# A nanobody on the helical face of a TfoX domain

The surface this nanobody covers is mostly helix, with a short loop along one side. Small and nonpolar side chains make up much of it, with several arginines and an aspartate supplying charge. It belongs to a bacterial TfoX N-terminal domain-containing protein.

Target sequence: MAYDEEAAGRVRRCLSAIEGVTEIRMMGGLVFCVNGHMCCGVTGPALMVRVGPDRHAGALAEPSVRPLDIGGGRRPRAFVCVDPAGYADDAALAAWVGRGLAFVGSLAPKKTRQPKKRKPGTGG

Starting nanobody: QLQLVESGGGLVQAGGSMRLSCAASGTIDVYFLGWHRQAPGKQRELVAKIMFEYTRYDDSVKGRFTISRDNTKNTVYLQMNSLKVEDTAVYYCAAITLFGRGGWYWGQGTQVTVSS

Here is the predicted structure of the unmutated complex.
């Protein structure tokens, strides 16, 4: 089993009121994208959260948090992993998902190509 | 079941400011929270929503309105600046649970009237 399906279900419920959510299987886990940006996910038993580079060091200092290792020693500085103890409680899980959403919400939306007529000034 | 009570509405001149509050009867940690509004003859529309640090705004209020929350007081706020006549509406606090089966919880609403 590449990821904890019960944990993934809990994350999915946290995202149920968010528009533009898609799911992608990658790197042995399930990644939730918001408007084309990777937001958070589950790999094995751990929660992955895209906290962004500015918040990364602070997040790593928290209990049950460790760097995301994607193989070959690569550790993207925008992401952390949260072990099950750190997201066992529903409020804790929601807080982590909210941190991923807050970072992704600060990014320009990724969109498929669009007609030119209503371009950049009307995008959310 | 969660109860939501809005306060802070009233009459204000265009260009003015107003702060709405929404007091919840219990912890708000596991809810997506928001403000909606309904102008006369119109459908209720989302104004702003918040989940922990995540916020989103309708385009018509971006840069003028700010949603925030205080979990220790189980309260969510809407700071409304640079008010326009078209902001006149009944404003509703709303919540939906993140975990569990759920519809929306709604407050009774508070009237905001912006006069020119």
């Amino acid at each position: 089993m590449a990821y904890d399906e019960e944990a993934a279900g809990r994350v999915r419920r946290c995202l149920s009121a968010i528009e533009g959510v898609t799911e992608i299987r990658m790197m042995g886990g399930l990644v939730f994208c918001v408007n084309g940006h990777m937001c958070c996910g589950v790999t094995g038993p751990a929660l992955m959260v895209r906290v962004g580079p500015d918040r990364h060091a602070g997040a790593l200092a928290e209990p049950s948090v460790r760097p995301l290792d994607i193989g070959g020693g690569r550790r993207p500085r925008a992401f952390v992993c949260v072990d099950p103890a750190g997201y066992a409680d529903d409020a804790a899980l929601a807080a982590w998902v909210g941190r991923g959403l807050a970072f992704v919400g600060s990014l320009a939306p990724k969109k498929t190509r669009q007609p030119k007529k209503r371009k950049p000034g009307t995008g959310g | 079941q969660l109860q939501l009570v809005e306060s802070g509405g009233g009459l204000v001149q265009a260009g003015g400011s107003m702060r709405l509050s929404c007091a919840a009867s219990g912890t708000i940690d596991v809810y997506f929270l928001g403000w909606h509004r309904q102008a006369p003859g119109k459908q209720r529309e989302l104004v702003a929503k918040i989940m922990f640090e995540y916020t989103r705004y309708d385009d018509s209020v971006k840069g003028r309105f700010t949603i925030s929350r205080d979990n220790t007081k189980n309260t969510v706020y809407l700071q409304m600046n640079s008010l326009k006549v078209e902001d006149t509406a009944v404003y509703y606090c709303a919540a939906i649970t993140l975990f569990g089966r759920g519809g929306w919880y709604w407050g009774q609403g508070t009237q905001v009237t912006v006069s020119s």

No affinity measurement supports what follows; structures and outcomes alike are predictions. Residues are numbered sequentially along each chain, without an antibody numbering scheme.

All three binding loops of the starting nanobody reach the target. In CDR1, Asp29 and Val30 rest on the target's Ala91, with Val30 also meeting Asp90, while Phe32 covers target Ala17 and Ile18. In CDR2, Lys49 hydrogen-bonds to the backbone of target Ala17, Met51 touches target Val97, and Phe52 lies over target Ala94 and Ala95. Glu53 forms a salt bridge with target Arg55, and Tyr54 meets target Ile18 and Leu101. CDR3 contributes Leu98 and Phe99.

Each candidate makes one or more replacements in the incumbent, the best nanobody so far, and is judged against it.

## CDR3 and the flank of CDR2

What happens with leucine 98 to valine and phenylalanine 99 to proline together? The candidate comes out behind in the prediction, and the starting design stays. Leu98 had touched the target's Cys14, while Phe99 spanned target Arg10, Cys14, Asp90, Leu93 and Ala94. Now the nanobody cannot be placed with confidence. Valine has less reach, and proline removes a broad ring while constraining the backbone, so either replacement could be responsible.

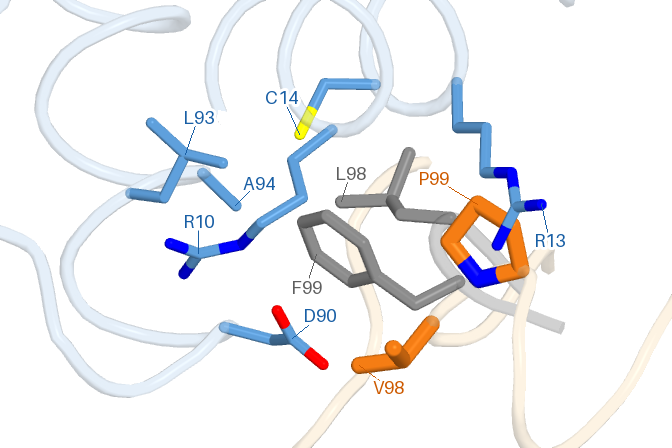
Leucine 98 to valine and phenylalanine 99 to proline near target Arg10, Cys14 and Leu93, with old side chains gray, new ones orange and target residues blue. Each close-up shows one of several predicted models, with close polar atoms joined by dashes; the text follows the consensus of the predictions, so the two can differ.

How does arginine 56 to methionine fare? Predicted affinity increases, and this candidate becomes the incumbent. Neither side chain keeps a lasting contact with the target, but the binder's Phe52 now reaches target Ala91, and its Tyr54 reaches target Gly98. The effect appears indirect: CDR2 may settle differently, or shedding a positive charge may help near an arginine-bearing surface.

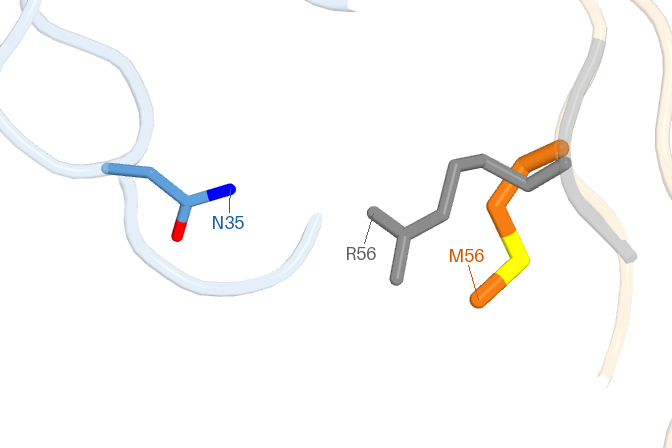
Arginine 56 to methionine, with the target's Asn35.

## The aromatic positions of CDR2 and CDR1

With Met56 in place, what does phenylalanine 52 to histidine do? It is predicted to be strongly beneficial and is carried forward. Phenylalanine lay against the target's Ala91, Ala94 and Ala95, whereas histidine keeps only Ala94 and Ala95. These contacts do not explain so large a gain. Perhaps a smaller, more polar ring suits this spot while still offering a flat face to the alanines.

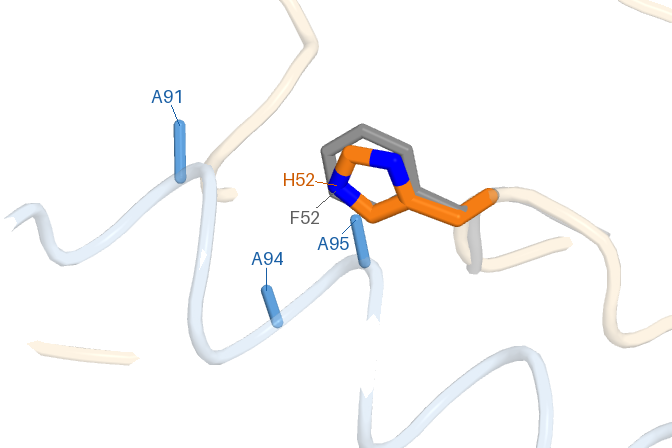
Phenylalanine 52 to histidine, beside target Ala91, Ala94 and Ala95.

And phenylalanine 32 to valine? This candidate is inferior by the score, so Phe32 stays. The ring covered both Ala17 and Ile18 in the target's loop, but valine reaches only Ala17. Both side chains are hydrophobic, which suggests that size and reach matter here too.

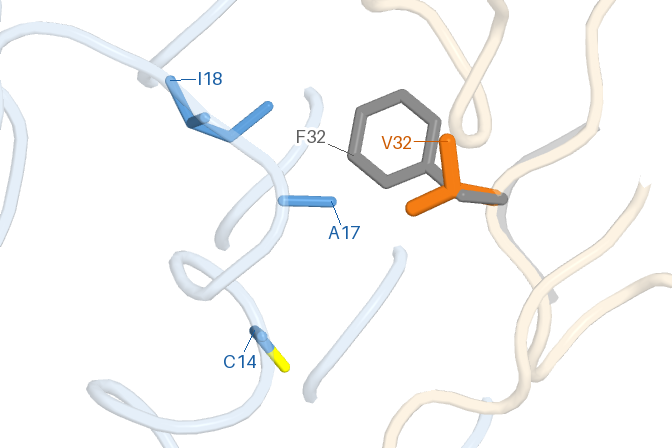
Phenylalanine 32 to valine, with target Cys14, Ala17 and Ile18.

## CDR3 and CDR2 against the helices

What should we expect from leucine 98 to aspartate? Predicted affinity decreases sharply. In the incumbent, the backbone of Leu98 hydrogen-bonds to the target's Arg13; with aspartate, no reliable binding arrangement emerges. An acid near an arginine can look attractive, but proximity does not guarantee a salt bridge. A likely cost is stripping water from a charged group where leucine sat comfortably.

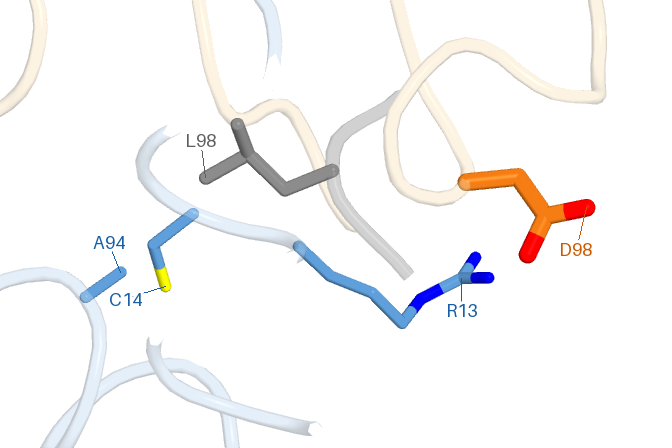
Leucine 98 to aspartate, laid onto the earlier design's pose near target Arg13, Cys14 and Ala94.

Where does methionine 51 to leucine, paired with histidine 52 to glycine, land? It comes out behind in the prediction, and neither replacement is kept. The nanobody sits differently, with Leu51 against the target's Cys14, Ala94 and Gly98 in place of methionine's contact with Val97. Gly52 only grazes target Ala94 and Ala95, which histidine had covered. Losing the ring is a plausible cost, though the pair does not separate the two effects.

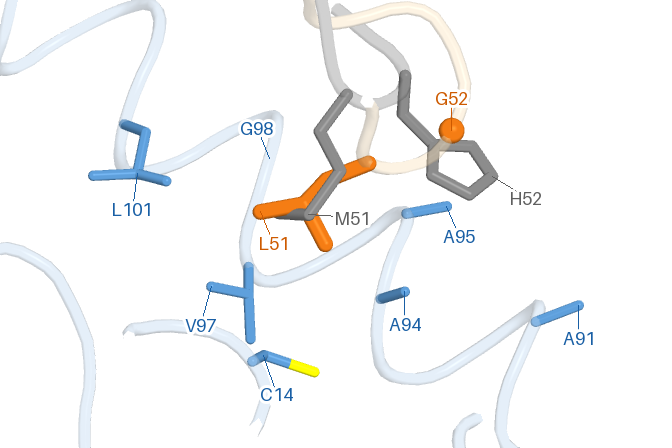
Methionine 51 to leucine and histidine 52 to glycine, with target Cys14, Ala94, Ala95, Val97 and Gly98.

What about histidine 52 to valine? The replacement is predicted to be highly deleterious. Histidine's seat on target Ala94 and Ala95 gives way to an uncertain placement of the nanobody. Valine is nonpolar like those alanines, but its short, branched shape probably cannot stand in for a flat ring.

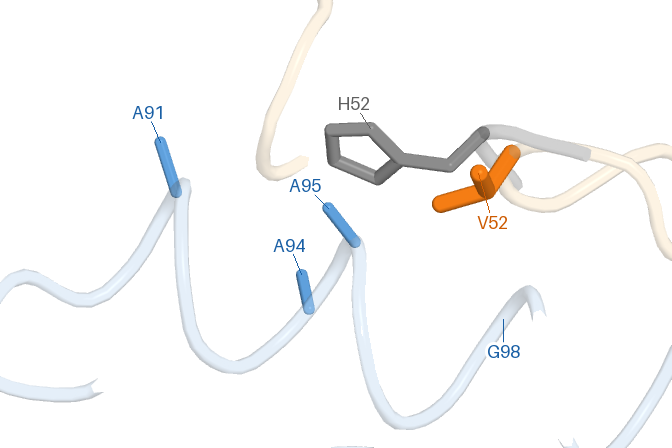
Histidine 52 to valine, near target Ala91, Ala94, Ala95 and Gly98.

How do histidine 52 to serine and glutamate 53 to asparagine perform together? The candidate is far inferior by the score. In the incumbent, His52 covers target Ala94 and Ala95 while Glu53 leans on target Arg99; the candidate has no dependable position on the target. Both new side chains are polar, but a ring and a negative charge disappear at once, and either loss may matter.

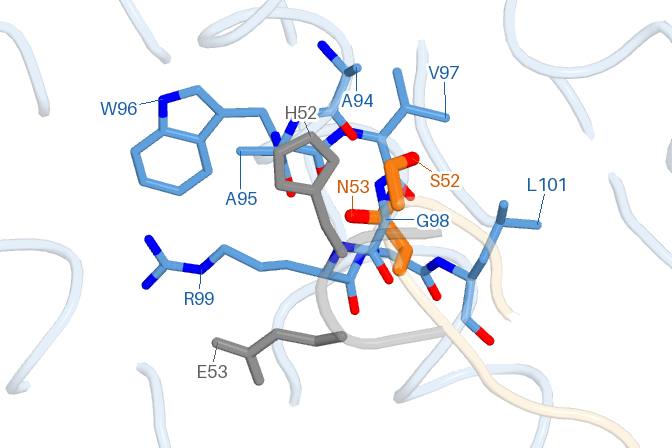
Histidine 52 to serine and glutamate 53 to asparagine, overlaid on the earlier design's pose along target residues Ala94 to Leu101.

What follows from methionine 51 to glutamine? Predicted affinity decreases steeply. Methionine touched the target's Val97, and with glutamine no convincing complex is modelled. The two side chains are similar in length, so the likely problem is chemistry: an amide needs hydrogen-bond partners that this nonpolar patch may not supply.

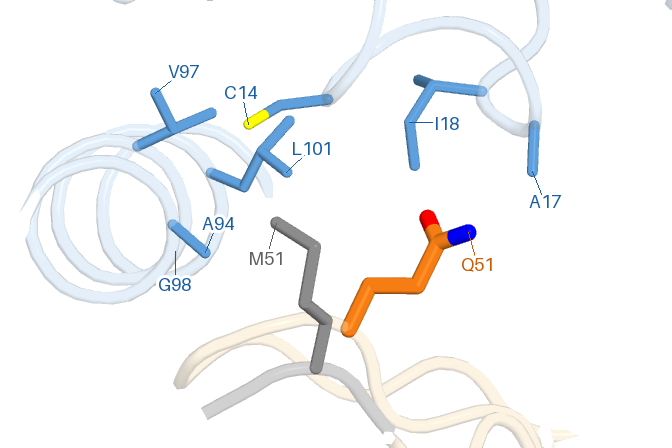
Methionine 51 to glutamine, set on the earlier design's pose with target Cys14, Ile18, Val97 and Leu101.

## The target's loop at Ala17

How does the design respond to lysine 49 to asparagine? It comes out far behind in the prediction. Lysine donated a hydrogen bond to the backbone of target Ala17, and the candidate cannot be reliably positioned. Asparagine can donate hydrogen bonds too, but it is uncharged and probably too short to make this one.

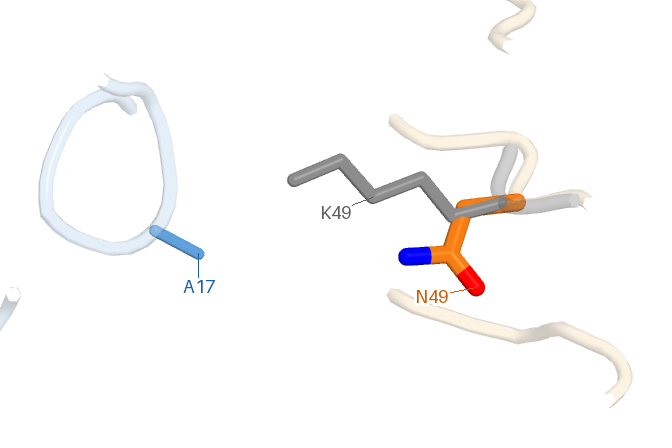
Lysine 49 to asparagine, superimposed on the earlier design's pose beside target Ala17.

And lysine 49 to alanine? This is also predicted to be severely deleterious. A methyl group cannot make the bond to target Ala17, and again the binding geometry is uncertain. With both a polar and a nonpolar substitute faring badly, lysine's length and charged tip appear to be what counts.

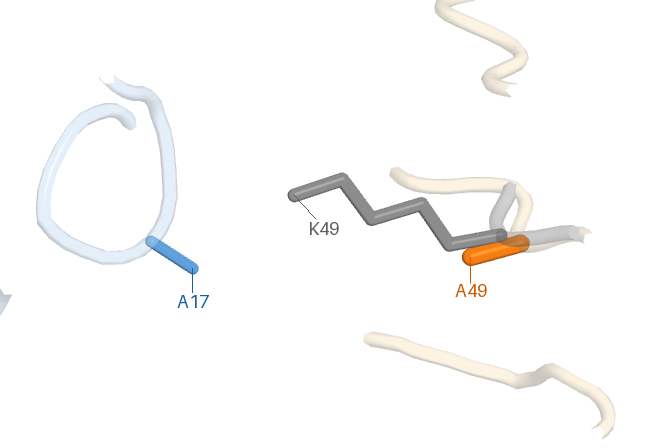
Lysine 49 to alanine, laid onto the earlier design's pose with target Ala17.

What comes of phenylalanine 32 to aspartate with histidine 52 to glycine? Predicted affinity decreases greatly, leaving the incumbent unchanged. Phe32 had covered target Ala17 and Ile18, and His52 target Ala94 and Ala95; without them, no trustworthy placement is found. Removing rings from two loops, while adding charge beside nonpolar residues, plausibly costs too much, but we cannot apportion the loss.

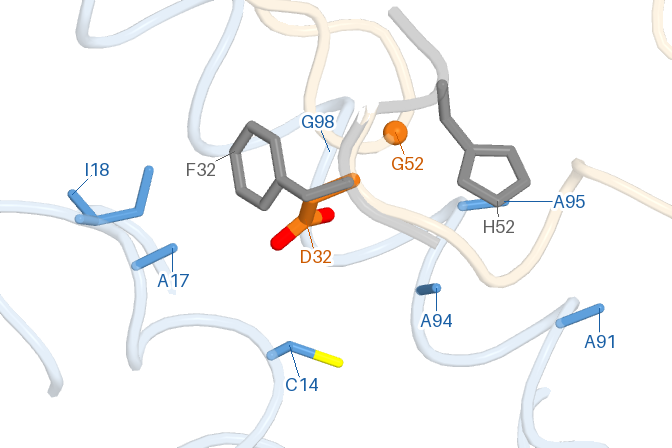
Phenylalanine 32 to aspartate and histidine 52 to glycine, on the earlier design's pose near target Ala17, Ile18, Ala94 and Ala95.

## CDR1 and CDR2 across the patch

Where does valine 30 to threonine, together with methionine 51 to leucine, rank? The candidate is superior by the score, and both replacements join Met56 and His52 in the incumbent. Thr30 keeps valine's contacts with target Asp90 and Ala91. Leu51 gives up methionine's contact with target Val97 and only brushes Cys14, Ala94, Gly98 and Leu101, while the binder's Tyr54 gains target Ala102.

Threonine's hydroxyl may suit the neighborhood of an aspartate, and leucine may let CDR2 settle, but neither can take the credit alone. Leu51 also appeared with Gly52 in a losing candidate, so the accompanying replacement matters.

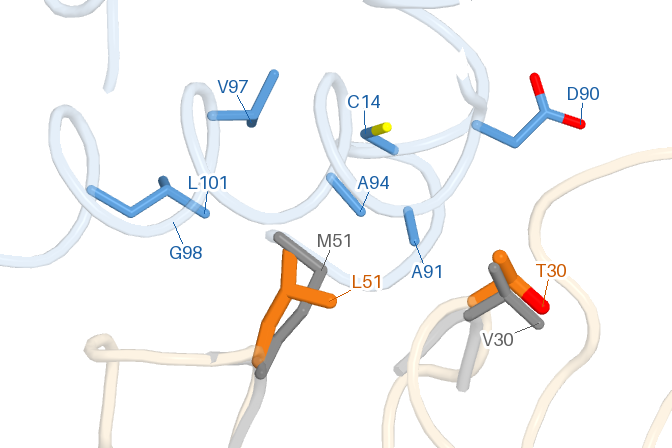
Valine 30 to threonine and methionine 51 to leucine, with target Cys14, Asp90, Ala91, Val97 and Leu101.

What does leucine 51 to aspartate bring? The candidate falls far behind in the prediction. Leucine made only light contact with target Cys14, Ala94, Gly98 and Leu101, yet aspartate leaves the nanobody without a well-defined position. As with glutamine, a polar group seems poorly tolerated here. A lightly touching side chain can still be restricted by its surroundings.

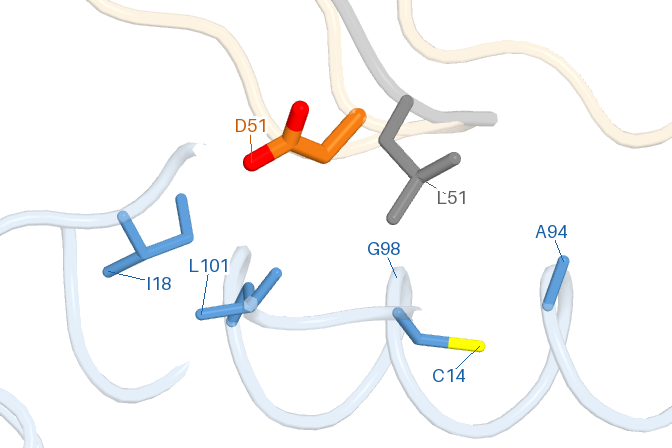
Leucine 51 to aspartate, overlaid on the earlier design's pose among target Cys14, Ile18, Ala94, Gly98 and Leu101.

How does phenylalanine 32 to serine compare? It is predicted to be deleterious. Serine holds no consistent contact where the ring covered target Ala17 and Ile18, and the binder's Tyr54 also loses target Gly98. Together with the valine result, this suggests that position 32 needs bulk to cover the loop.

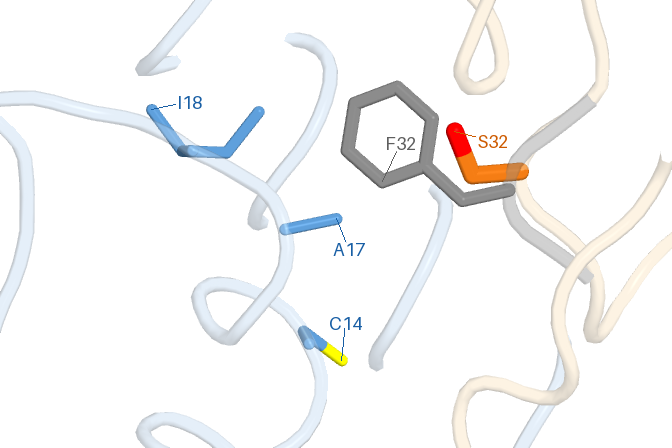
Phenylalanine 32 to serine, beside target Cys14, Ala17 and Ile18.

What is the effect of histidine 52 to alanine with glutamate 53 to glutamine? Predicted affinity decreases by a wide margin. Ala52 keeps target Ala95 but loses Ala94. Gln53 still lies against target Arg99, but lacks the salt bridge that Glu53 makes with target Arg55 in this incumbent. Reduced packing and the missing charge could each contribute.

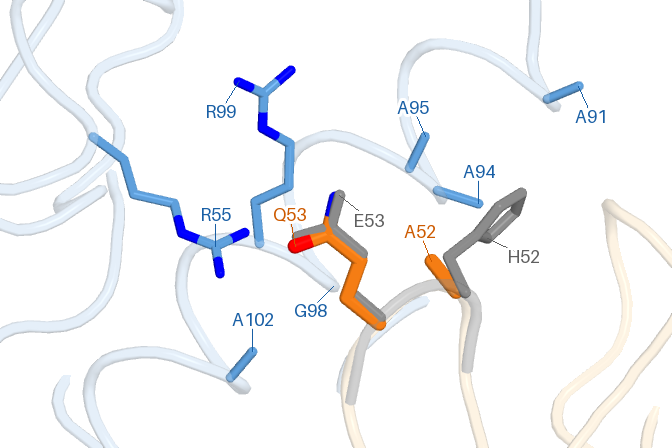
Histidine 52 to alanine and glutamate 53 to glutamine, with target Arg55, Ala94, Ala95 and Arg99.

## The whole interface

The best design of the series combines valine 30 to threonine, methionine 51 to leucine, phenylalanine 52 to histidine and arginine 56 to methionine. It comes out far ahead of the start in the prediction, and its interface is modelled with confidence.

Its sequence: QLQLVESGGGLVQAGGSMRLSCAASGTIDTYFLGWHRQAPGKQRELVAKILHEYTMYDDSVKGRFTISRDNTKNTVYLQMNSLKVEDTAVYYCAAITLFGRGGWYWGQGTQVTVSS

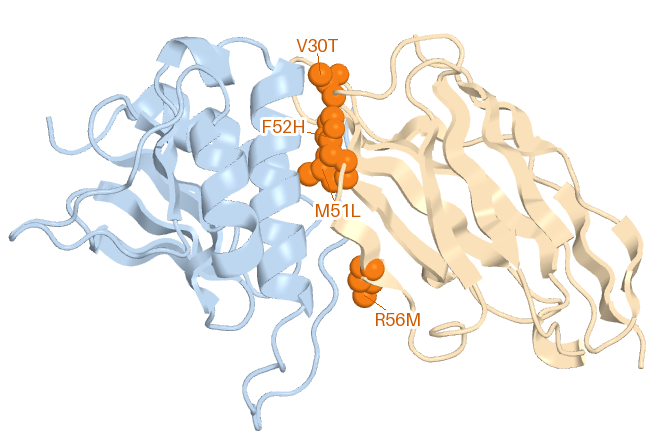
The whole final complex, with the target pale blue, the binder pale orange and the side chains that differ from the start as orange spheres.

So what does this target want from a binder? At the target's loop, the predictions favor a large hydrophobic ring at binder position 32, over Ala17 and Ile18, and a lysine at 49 to reach the Ala17 backbone. Against the target's Ala94 and Ala95 they favor histidine at binder position 52, well ahead of phenylalanine or valine, with a nonpolar neighbor at 51. They also prefer methionine to arginine at 56, outside the direct contacts, and leucine to aspartate at 98, near target Cys14.

Other preferences rest on paired replacements and are less certain: the binder's Thr30 by target Asp90, its Glu53 by target Arg55 and Arg99, and its Phe99 across target Arg10, Cys14, Asp90 and Leu93. The binder's Asp29 and Tyr54 also contribute contacts but are never varied.

The predictions favor avoiding small side chains at binder positions 32, 49 and 52, polar or charged ones at 51, and an acid at 98. The favored nanobody covers the target's nonpolar patch with rings and hydrophobic side chains, and places its charges where they can reach a partner.